# A nanobody against ion-translocating oxidoreductase complex subunit G

The starting design is a 121-residue nanobody (VHH) that sits against a helical stretch near the C-terminus of its target, ion-translocating oxidoreductase complex subunit G.

Target sequence: MPSNIYHTFEKKSYKIKNKLLGDHKIHNLWVLFKNKKPVAAIVETTAPDGYSGAINMLVAAYFNGEIINARVLSHKETPGIGDKIDLSISNWITRFTGMYVASIEDKDFKLRKYGGKIEQFTGATITPQSVTNSIKRTVVFIKKIPFIFDFLNKGIYEYQKFFK

Starting nanobody: EVQLLESGGGEVQPGGSLRLSCAASGFNVSDAALSWYRQAPGKQREWVSTIFPDPDTDYAESVKGRFTISRDNAKNTLYLQMSSLRAEDTAVYYCAAETYDYRTGKVTLYWGQGTLVTVKP

In silico complex, binder last:
């Protein structure tokens, strides 16, 4: 992660539930502010369908859908096969930096094997596709945050209870 | 320039169905929170439904189970499928879009001109 991007932002932390984050658990969310205006978020998210089980991640993106970065926090992937999602093993995950997610239907945001633009690493398909799908879902969720920010400030984990 | 143009309104019998459309230009519907509102004669405008980028949806209690909001990202169009229509659904229906500019941090609200739905007595 280019850490110098974050030194210009104030952060506020929140709790959130959303199915796009890969499960029904509460996840941590940080909204990043520049000049007191919200511009981006960092969110804990889960790829539930890794080859060897759930993969826990952080995804950061601007609210327009541009990815700042993504990182694997934990996984159970086999060493030398699926573990190349981990930055300590491979820089594959850094390829998402600067990419945009247009919508949940974004055809370019898939592995090349499935008709998208994202190169996979050798020896695995299931796990890199699972991570790619989780990043896509998470960025689409991040794009919703500006429209629910008042609910987040009231401590509401699910915005739908307070439409005006 | 953002524009929203509703269509599909008309007259319908009680229990009938209509589909409203809202063609959007000047922004991508997948980036926005999109809503339908309605205003009956002599009443305040009321919220009907919203679809978000993810695309989570929500509905006013009075229309749940009868109305479905959706969008077509390729056509850049928002829809409202209305069924089991009742006389109290008679109103001008408005498309609304909230767009976000990440450079300024502003959400801007845009409205369409409206389309009339009349459910005959």
């Amino acid at each position: 992660m280019p850490s110098n991007i974050y030194h210009t932002f104030e952060k506020k932390s929140y709790k959130i539930k959303n199915k796009l984050l890969g499960d029904h658990k509460i996840h941590n969310l940080w909204v990043l502010f520049k000049n007191k205006k919200p511009v981006a978020a960092i969110v804990e998210t889960t790829a539930p369908d890794g080859y060897s089980g759930a993969i826990n991640m952080l995804v950061a993106a601007y609210f327009n859908g541009e990815i700042i970065n993504a990182r694997v926090l934990s996984h159970k992937e086999t060493p030398g096969i699926g573990d190349k999602i981990d930055l300590s093993i491979s820089n594959w995950i850094t390829r998402f930096t600067g990419m945009y997610v247009a919508s949940i239907e974004d055809k370019d945001f898939k592995l090349r094997k499935y008709g998208g633009k994202i190169e996979q690493f050798t020896g695995a398909t299931i796990t890199p596709q699972s991570v790619t799908n989780s990043i896509k879902r998470t960025v689409v969720f991040i794009k919703k945050i500006p429209f629910i920010f008042d609910f987040l400030n009231k401590g509401i984990y699910e915005y739908q209870k307070f439409f005006k | 320039e953002v524009q929203l143009l509703e269509s599909g309104g008309g007259e319908v019998q009680p229990g009938g169905s209509l589909r409203l459309s809202c063609a959007a230009s000047g922004f991508n519907v997948s980036d926005a929170a999109l809503s339908w509102y309605r205003q009956a004669p002599g009443k305040q405008r009321e919220w009907v439904s919203t679809i978000f980028p993810d695309p989570d949806t929500d509905y006013a209690e009075s229309v749940k189970g009868r109305f479905t909001i959706s969008r077509d990202n390729a056509k850049n169009t928002l829809y409202l499928q209305m069924s089991s229509l009742r006389a109290e659904d008679t109103a001008v229906y408005y498309c609304a879009a909230e767009t976000y500019d990440y450079r300024t941090g502003k959400v801007t609200l845009y409205w369409g001109q409206g389309t009339l739905v009349t459910v005959k007595p």

All structures and outcomes here are predictions, with no experimental measurement behind them. Numbering runs sequentially along each chain and follows no antibody scheme.

Target Phe147 lies at the centre of the site, surrounded by binder Ala33, Phe52, Pro53, Glu98, Tyr100 and Val107. Binder Asp54 and Asp56 form salt bridges with target Lys144, and binder Asp31 pairs with target Lys143. Trp47, in the nanobody framework, rests against target Phe163.

## CDR2 and the surroundings of target Phe147

The first mutant, Asp58Leu in CDR2, is expected to enhance affinity. The aspartate touches only target Gln160, whereas leucine also reaches Tyr159 and Phe163. A nonpolar side chain probably suits these aromatic neighbours better than a carboxylate, which is costly to remove from water. This mutant becomes the current lead.

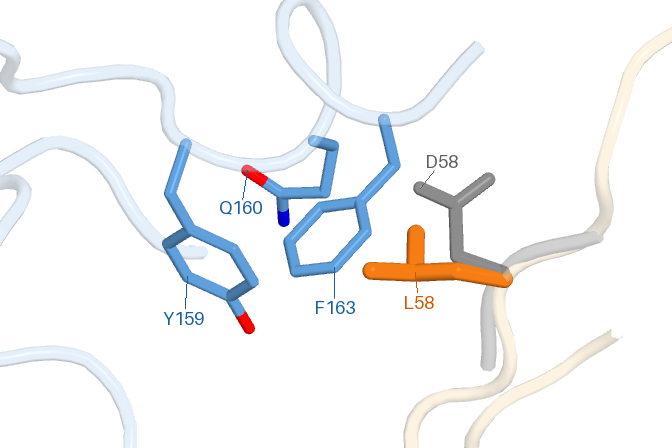
Asp58Leu beside target Tyr159, Gln160 and Phe163, with the old side chain gray, the new one orange and target residues blue. Each close-up shows one of several predicted models, with close polar atoms joined by dashes; the discussion ignores those that don't recur across predictions.

Combining Phe52Leu, Leu58Asp and Glu98Ile is predicted to destabilize the complex. Binder Leu52 reaches target Phe163 but lacks the ring's contacts with Phe147 and Ile148, and the restored aspartate only grazes target Tyr159 and Gln160. Binder Ile98 keeps target Phe147 and adds Phe163. The CDR2 losses may outweigh the gains, though the mutations are not separated here.

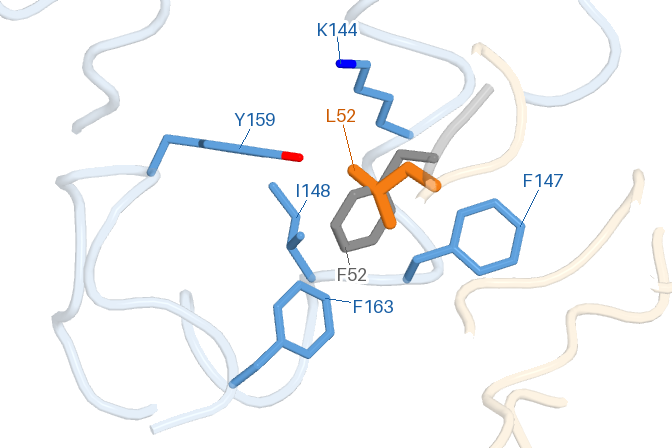
Phe52Leu among target Lys144, Phe147, Ile148, Tyr159 and Phe163.

Asp31Lys in CDR1, with Glu98Val and Leu109Tyr in CDR3, is predicted to stabilize the complex. The lysine gives up the salt bridge to target Lys143, the valine keeps contact with target Phe147, and the tyrosine lightly brushes target Phe149 and Asp150. Removing a charge beside the Phe147 ring is a plausible benefit, but credit belongs to the set. All three mutations join Leu58 in the current lead.

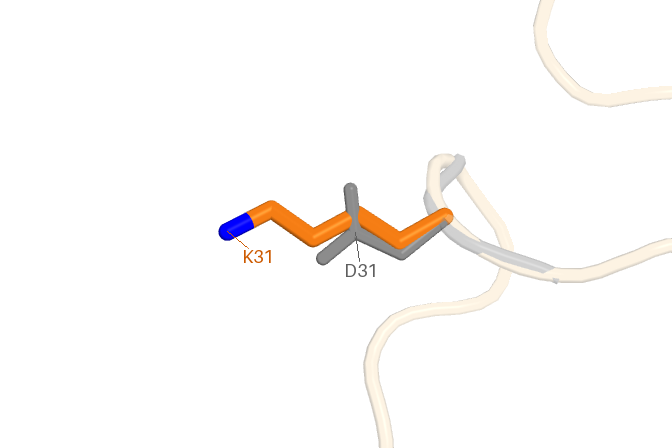
Asp31Lys, with the old binder laid onto the new pose and no target residue near enough to draw.

## The CDR3 tip and the target's Phe63 loop

Tyr102Pro is expected to leave affinity about the same. Binder Tyr102 lies against target Phe63 and Asn64, and proline retains only Asn64. Elsewhere, binder Ala60 gains a backbone hydrogen bond with target Phe163, and binder Asp56 settles against target Lys144, which may compensate. The current lead keeps its tyrosine.

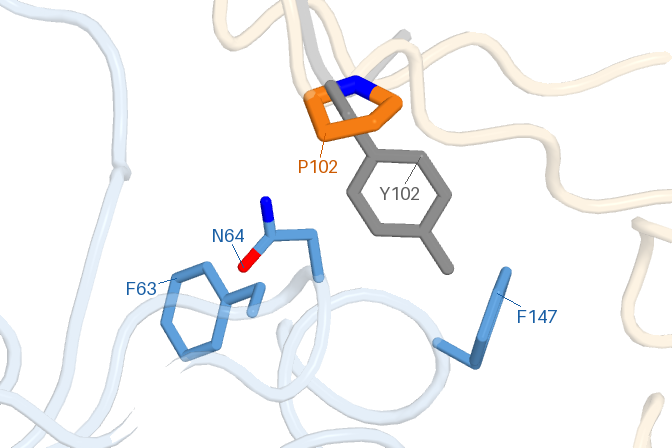
Tyr102Pro near target Phe63, Asn64 and Phe147.

At the same position, Tyr102Gln is expected to reduce affinity. Glutamine also keeps target Asn64 and loses Phe63, while binder Trp47 and Phe52 gain aromatic contacts. The lost contact alone cannot explain why glutamine fares worse than proline. Proline may offset the loss by restricting the loop's motion, which flexible glutamine cannot do.

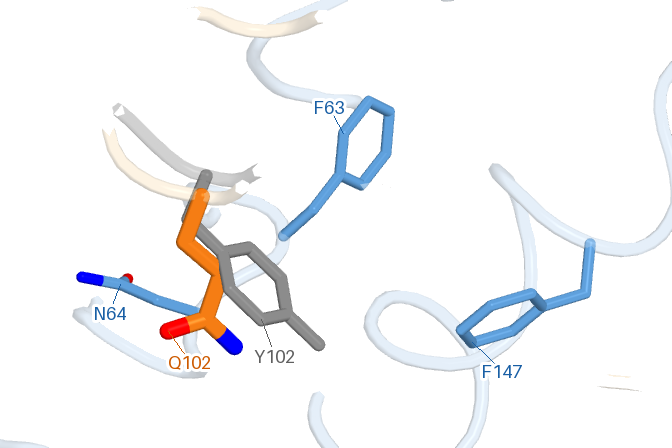
Tyr102Gln near target Phe63, Asn64 and Phe147.

## The flanks of the target helix

The mutant carrying Leu58Tyr, Tyr100Phe and Val107Ser is predicted to stabilize the complex. Binder Tyr58 keeps target Phe163, lies along Lys144 and hydrogen bonds to Asn18, offering both a broad ring and a polar tip. Binder Phe100 loses target Pro38, including a backbone hydrogen bond, but stays against Phe63, Pro146 and Phe147. Binder Ser107 trades nonpolar contact with target Phe149 for a hydrogen bond to the Pro146 backbone. The new hydrogen bonds may contribute, although no mutation is isolated. All three pass into the current lead.

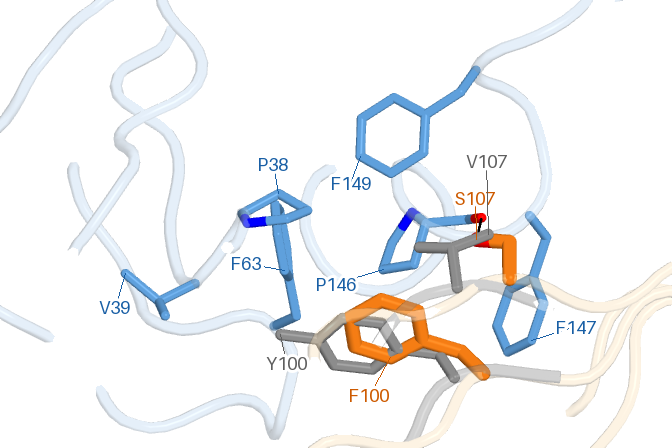
Tyr100Phe and Val107Ser with target Pro38, Phe63, Pro146, Phe147 and Phe149.

Tyr109Lys is expected to reduce affinity. In the current lead, the tyrosine rests against target Asp150. Lysine could in principle pair with that carboxylate, yet it makes no lasting target contact, perhaps because an exposed, flexible amine is well served by water. Binder Tyr58 also loses target Asn18 and Lys144.

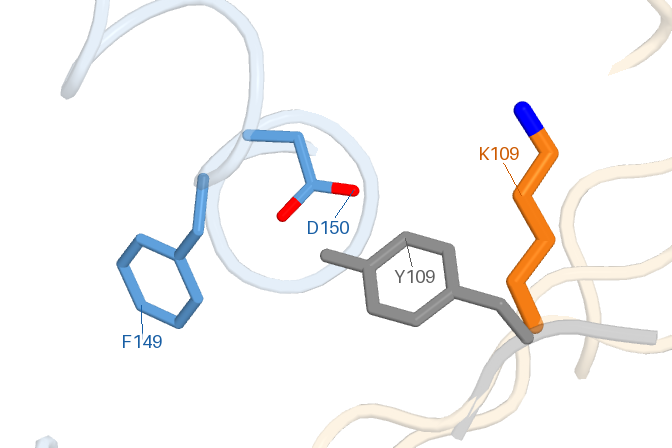
Tyr109Lys beside target Phe149 and Asp150.

## CDR2 between target Lys144 and Phe163

On its own, Phe52Leu is predicted to destabilize the complex severely. The phenylalanine spans target Lys144, Phe147, Ile148 and Phe163, while leucine retains only Lys144. Binder Tyr58 again loses its hydrogen bond to target Asn18. Hydrophobicity alone seems insufficient here, and the broad, flat ring probably fills a space that leucine cannot.

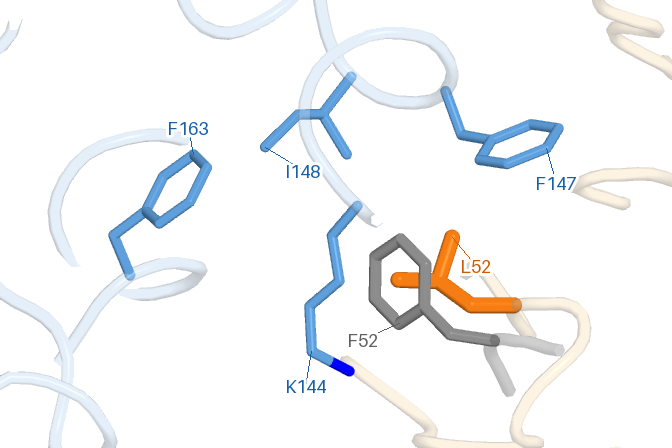
Phe52Leu with target Lys144, Phe147, Ile148 and Phe163.

Together, Phe52Leu, Tyr58Asp and Phe100Tyr are expected to reduce affinity greatly. The leucine misses target Lys144 and Ile148, the aspartate touches only target Gln160, and binder Asp54 loses its salt bridge. Binder Tyr100 regains the hydrogen bond to the backbone of target Pro38 without rescuing the mutant. Since Phe52Leu is so costly alone, the effects of its partners remain unclear.

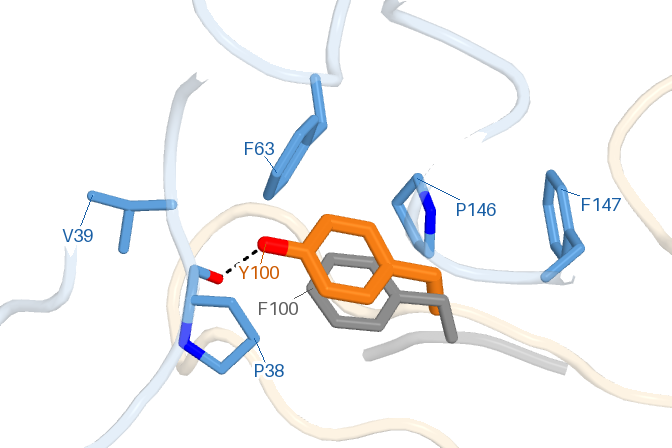
Phe100Tyr with target Pro38, Val39, Phe63, Pro146 and Phe147.

Phe52Leu with Tyr58Asn and Ser107Arg is predicted to destabilize the complex strongly. The leucine lacks target Ile148 and Phe163, and the shorter asparagine keeps only target Phe163. The arginine exchanges a backbone hydrogen bond for contact with target Phe149 and a salt bridge to Asp150. That peripheral charge pair apparently cannot repay the losses in CDR2.

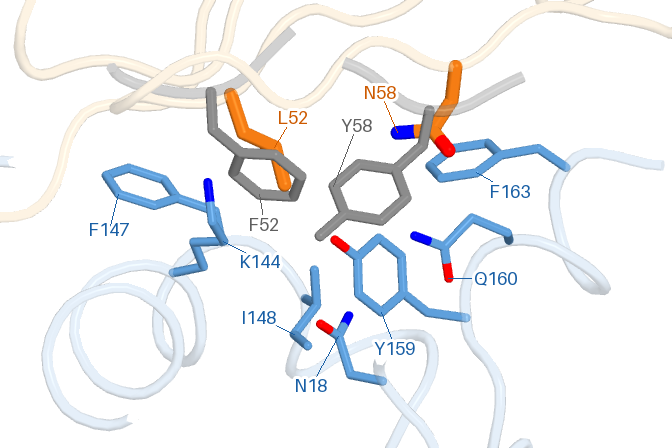
Phe52Leu and Tyr58Asn with target Asn18, Lys144, Phe147, Ile148, Tyr159 and Phe163.

Phe52Glu is expected to reduce affinity sharply. Glutamate forms a salt bridge with target Lys144 and a hydrogen bond with Tyr159, but abandons Phe147, Ile148 and Phe163. Binder Asp54 meanwhile loses its own bridge to that lysine. The mutation thus appears to swap one charge pair for another while sacrificing hydrophobic burial.

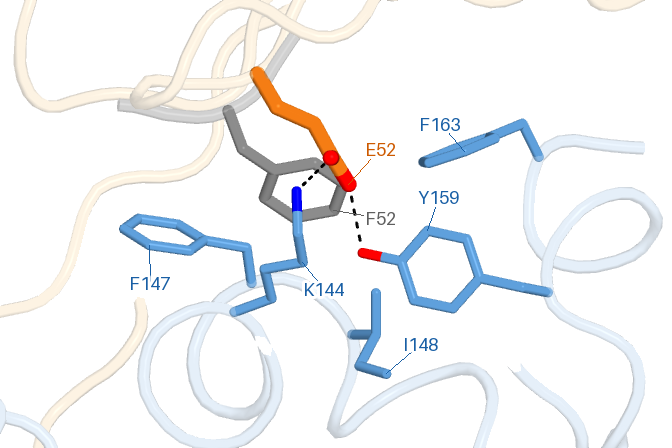
Phe52Glu among target Lys144, Phe147, Ile148, Tyr159 and Phe163.

The combination of Tyr58Met, Val98Ile and Ser107Arg is predicted to destabilize the complex greatly. Methionine touches target Tyr159 and Phe163 but loses Asn18 and Lys144. Isoleucine keeps target Phe147, and arginine preserves the hydrogen bond to target Pro146. Although unchanged, binder Phe52 loses target Lys144 and Phe163. A disturbed CDR2 fit may therefore be responsible, despite new backbone hydrogen bonds at the target's C-terminus.

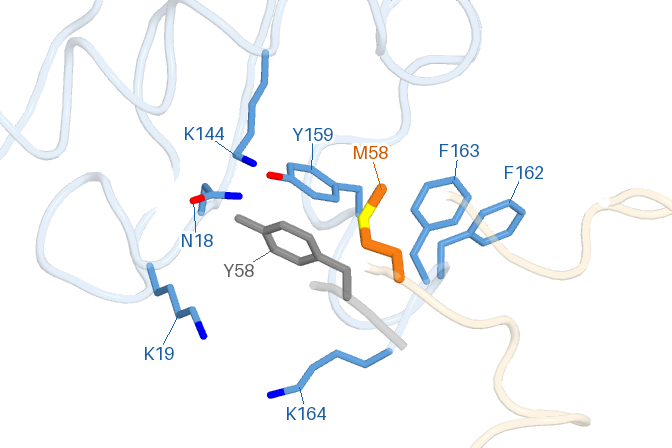
Tyr58Met with target Asn18, Lys144, Tyr159, Phe162 and Phe163.

## CDR1 and CDR3 around target Pro146 and Phe147

Ala32Met, Phe100Tyr and Thr104Glu are jointly expected to reduce affinity. The methionine finds no stable partner. The tyrosine hydrogen bonds to the backbone of target Pro38 but leaves Phe147, and the glutamate's backbone bonds to target Lys37. The nanobody shifts on the target, and binder Phe52 loses target Ile148 and Phe163. Polar gains at the edge seem to come at the centre's expense.

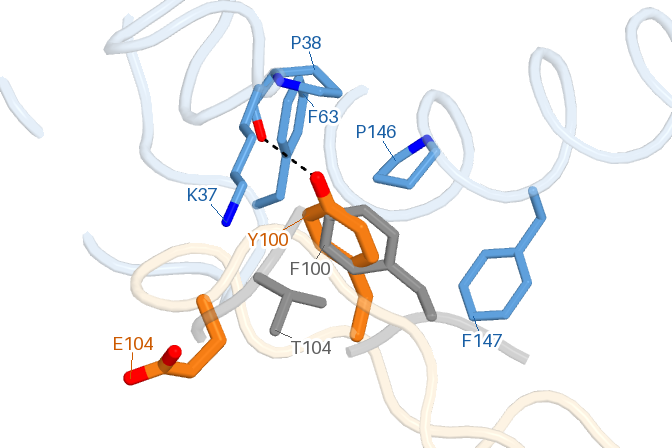
Phe100Tyr and Thr104Glu with target Lys37, Pro38, Phe63, Pro146 and Phe147.

Val98Ile alone is predicted to destabilize the complex. Isoleucine keeps target Phe147 and adds Phe163, which also gains contact with binder Tyr37. However, binder Tyr58 loses target Phe163, binder Trp47 loses target Phe162, and binder Asp54 loses its salt bridge. The extra carbon may rearrange the target's tail at the cost of more useful contacts.

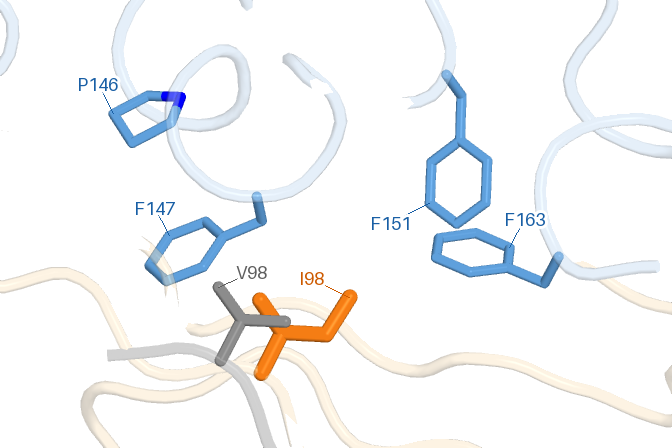
Val98Ile with target Pro146, Phe147, Phe151 and Phe163.

## The whole interface

The best design of the series is the lead formed by adding Leu58Tyr, Tyr100Phe and Val107Ser. Relative to the start it carries Asp31Lys, Asp58Tyr, Glu98Val, Tyr100Phe, Val107Ser and Leu109Tyr. Together these are expected to enhance affinity greatly, and the interface is modelled with confidence.

Final nanobody: EVQLLESGGGEVQPGGSLRLSCAASGFNVSKAALSWYRQAPGKQREWVSTIFPDPDTYYAESVKGRFTISRDNAKNTLYLQMSSLRAEDTAVYYCAAVTFDYRTGKSTYYWGQGTLVTVKP

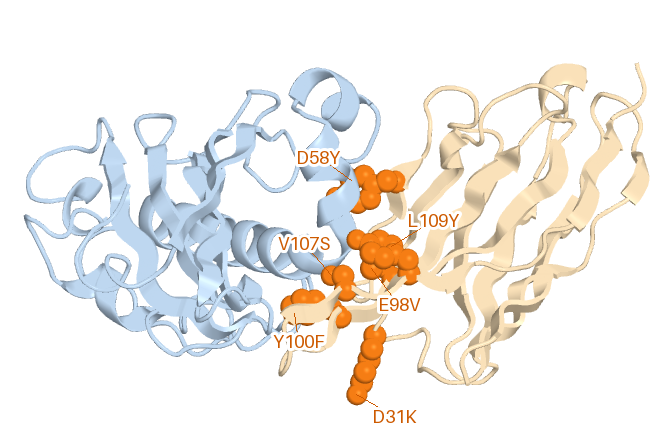
The final complex, with the target pale blue, the binder pale orange and side chains that differ from the start as orange spheres.

The predictions favor a binder that covers target Phe147, Ile148 and Phe163 with well-fitted nonpolar side chains. The clearest preference is phenylalanine at binder position 52, with Asp54 and Asp56 nearby to pair with target Lys144. Binder position 58 prefers leucine to aspartate, and in the best design holds a tyrosine that also reaches target Asn18. In CDR3, valine is favored over isoleucine at 98, tyrosine or proline over glutamine at 102, and tyrosine over lysine at 109. Binder Lys31, Phe100 and Ser107 are supported only as parts of combinations.

The predictions argue against shrinking or charging binder position 52, and against accepting new salt bridges or hydrogen bonds when they cost the central aromatic contacts.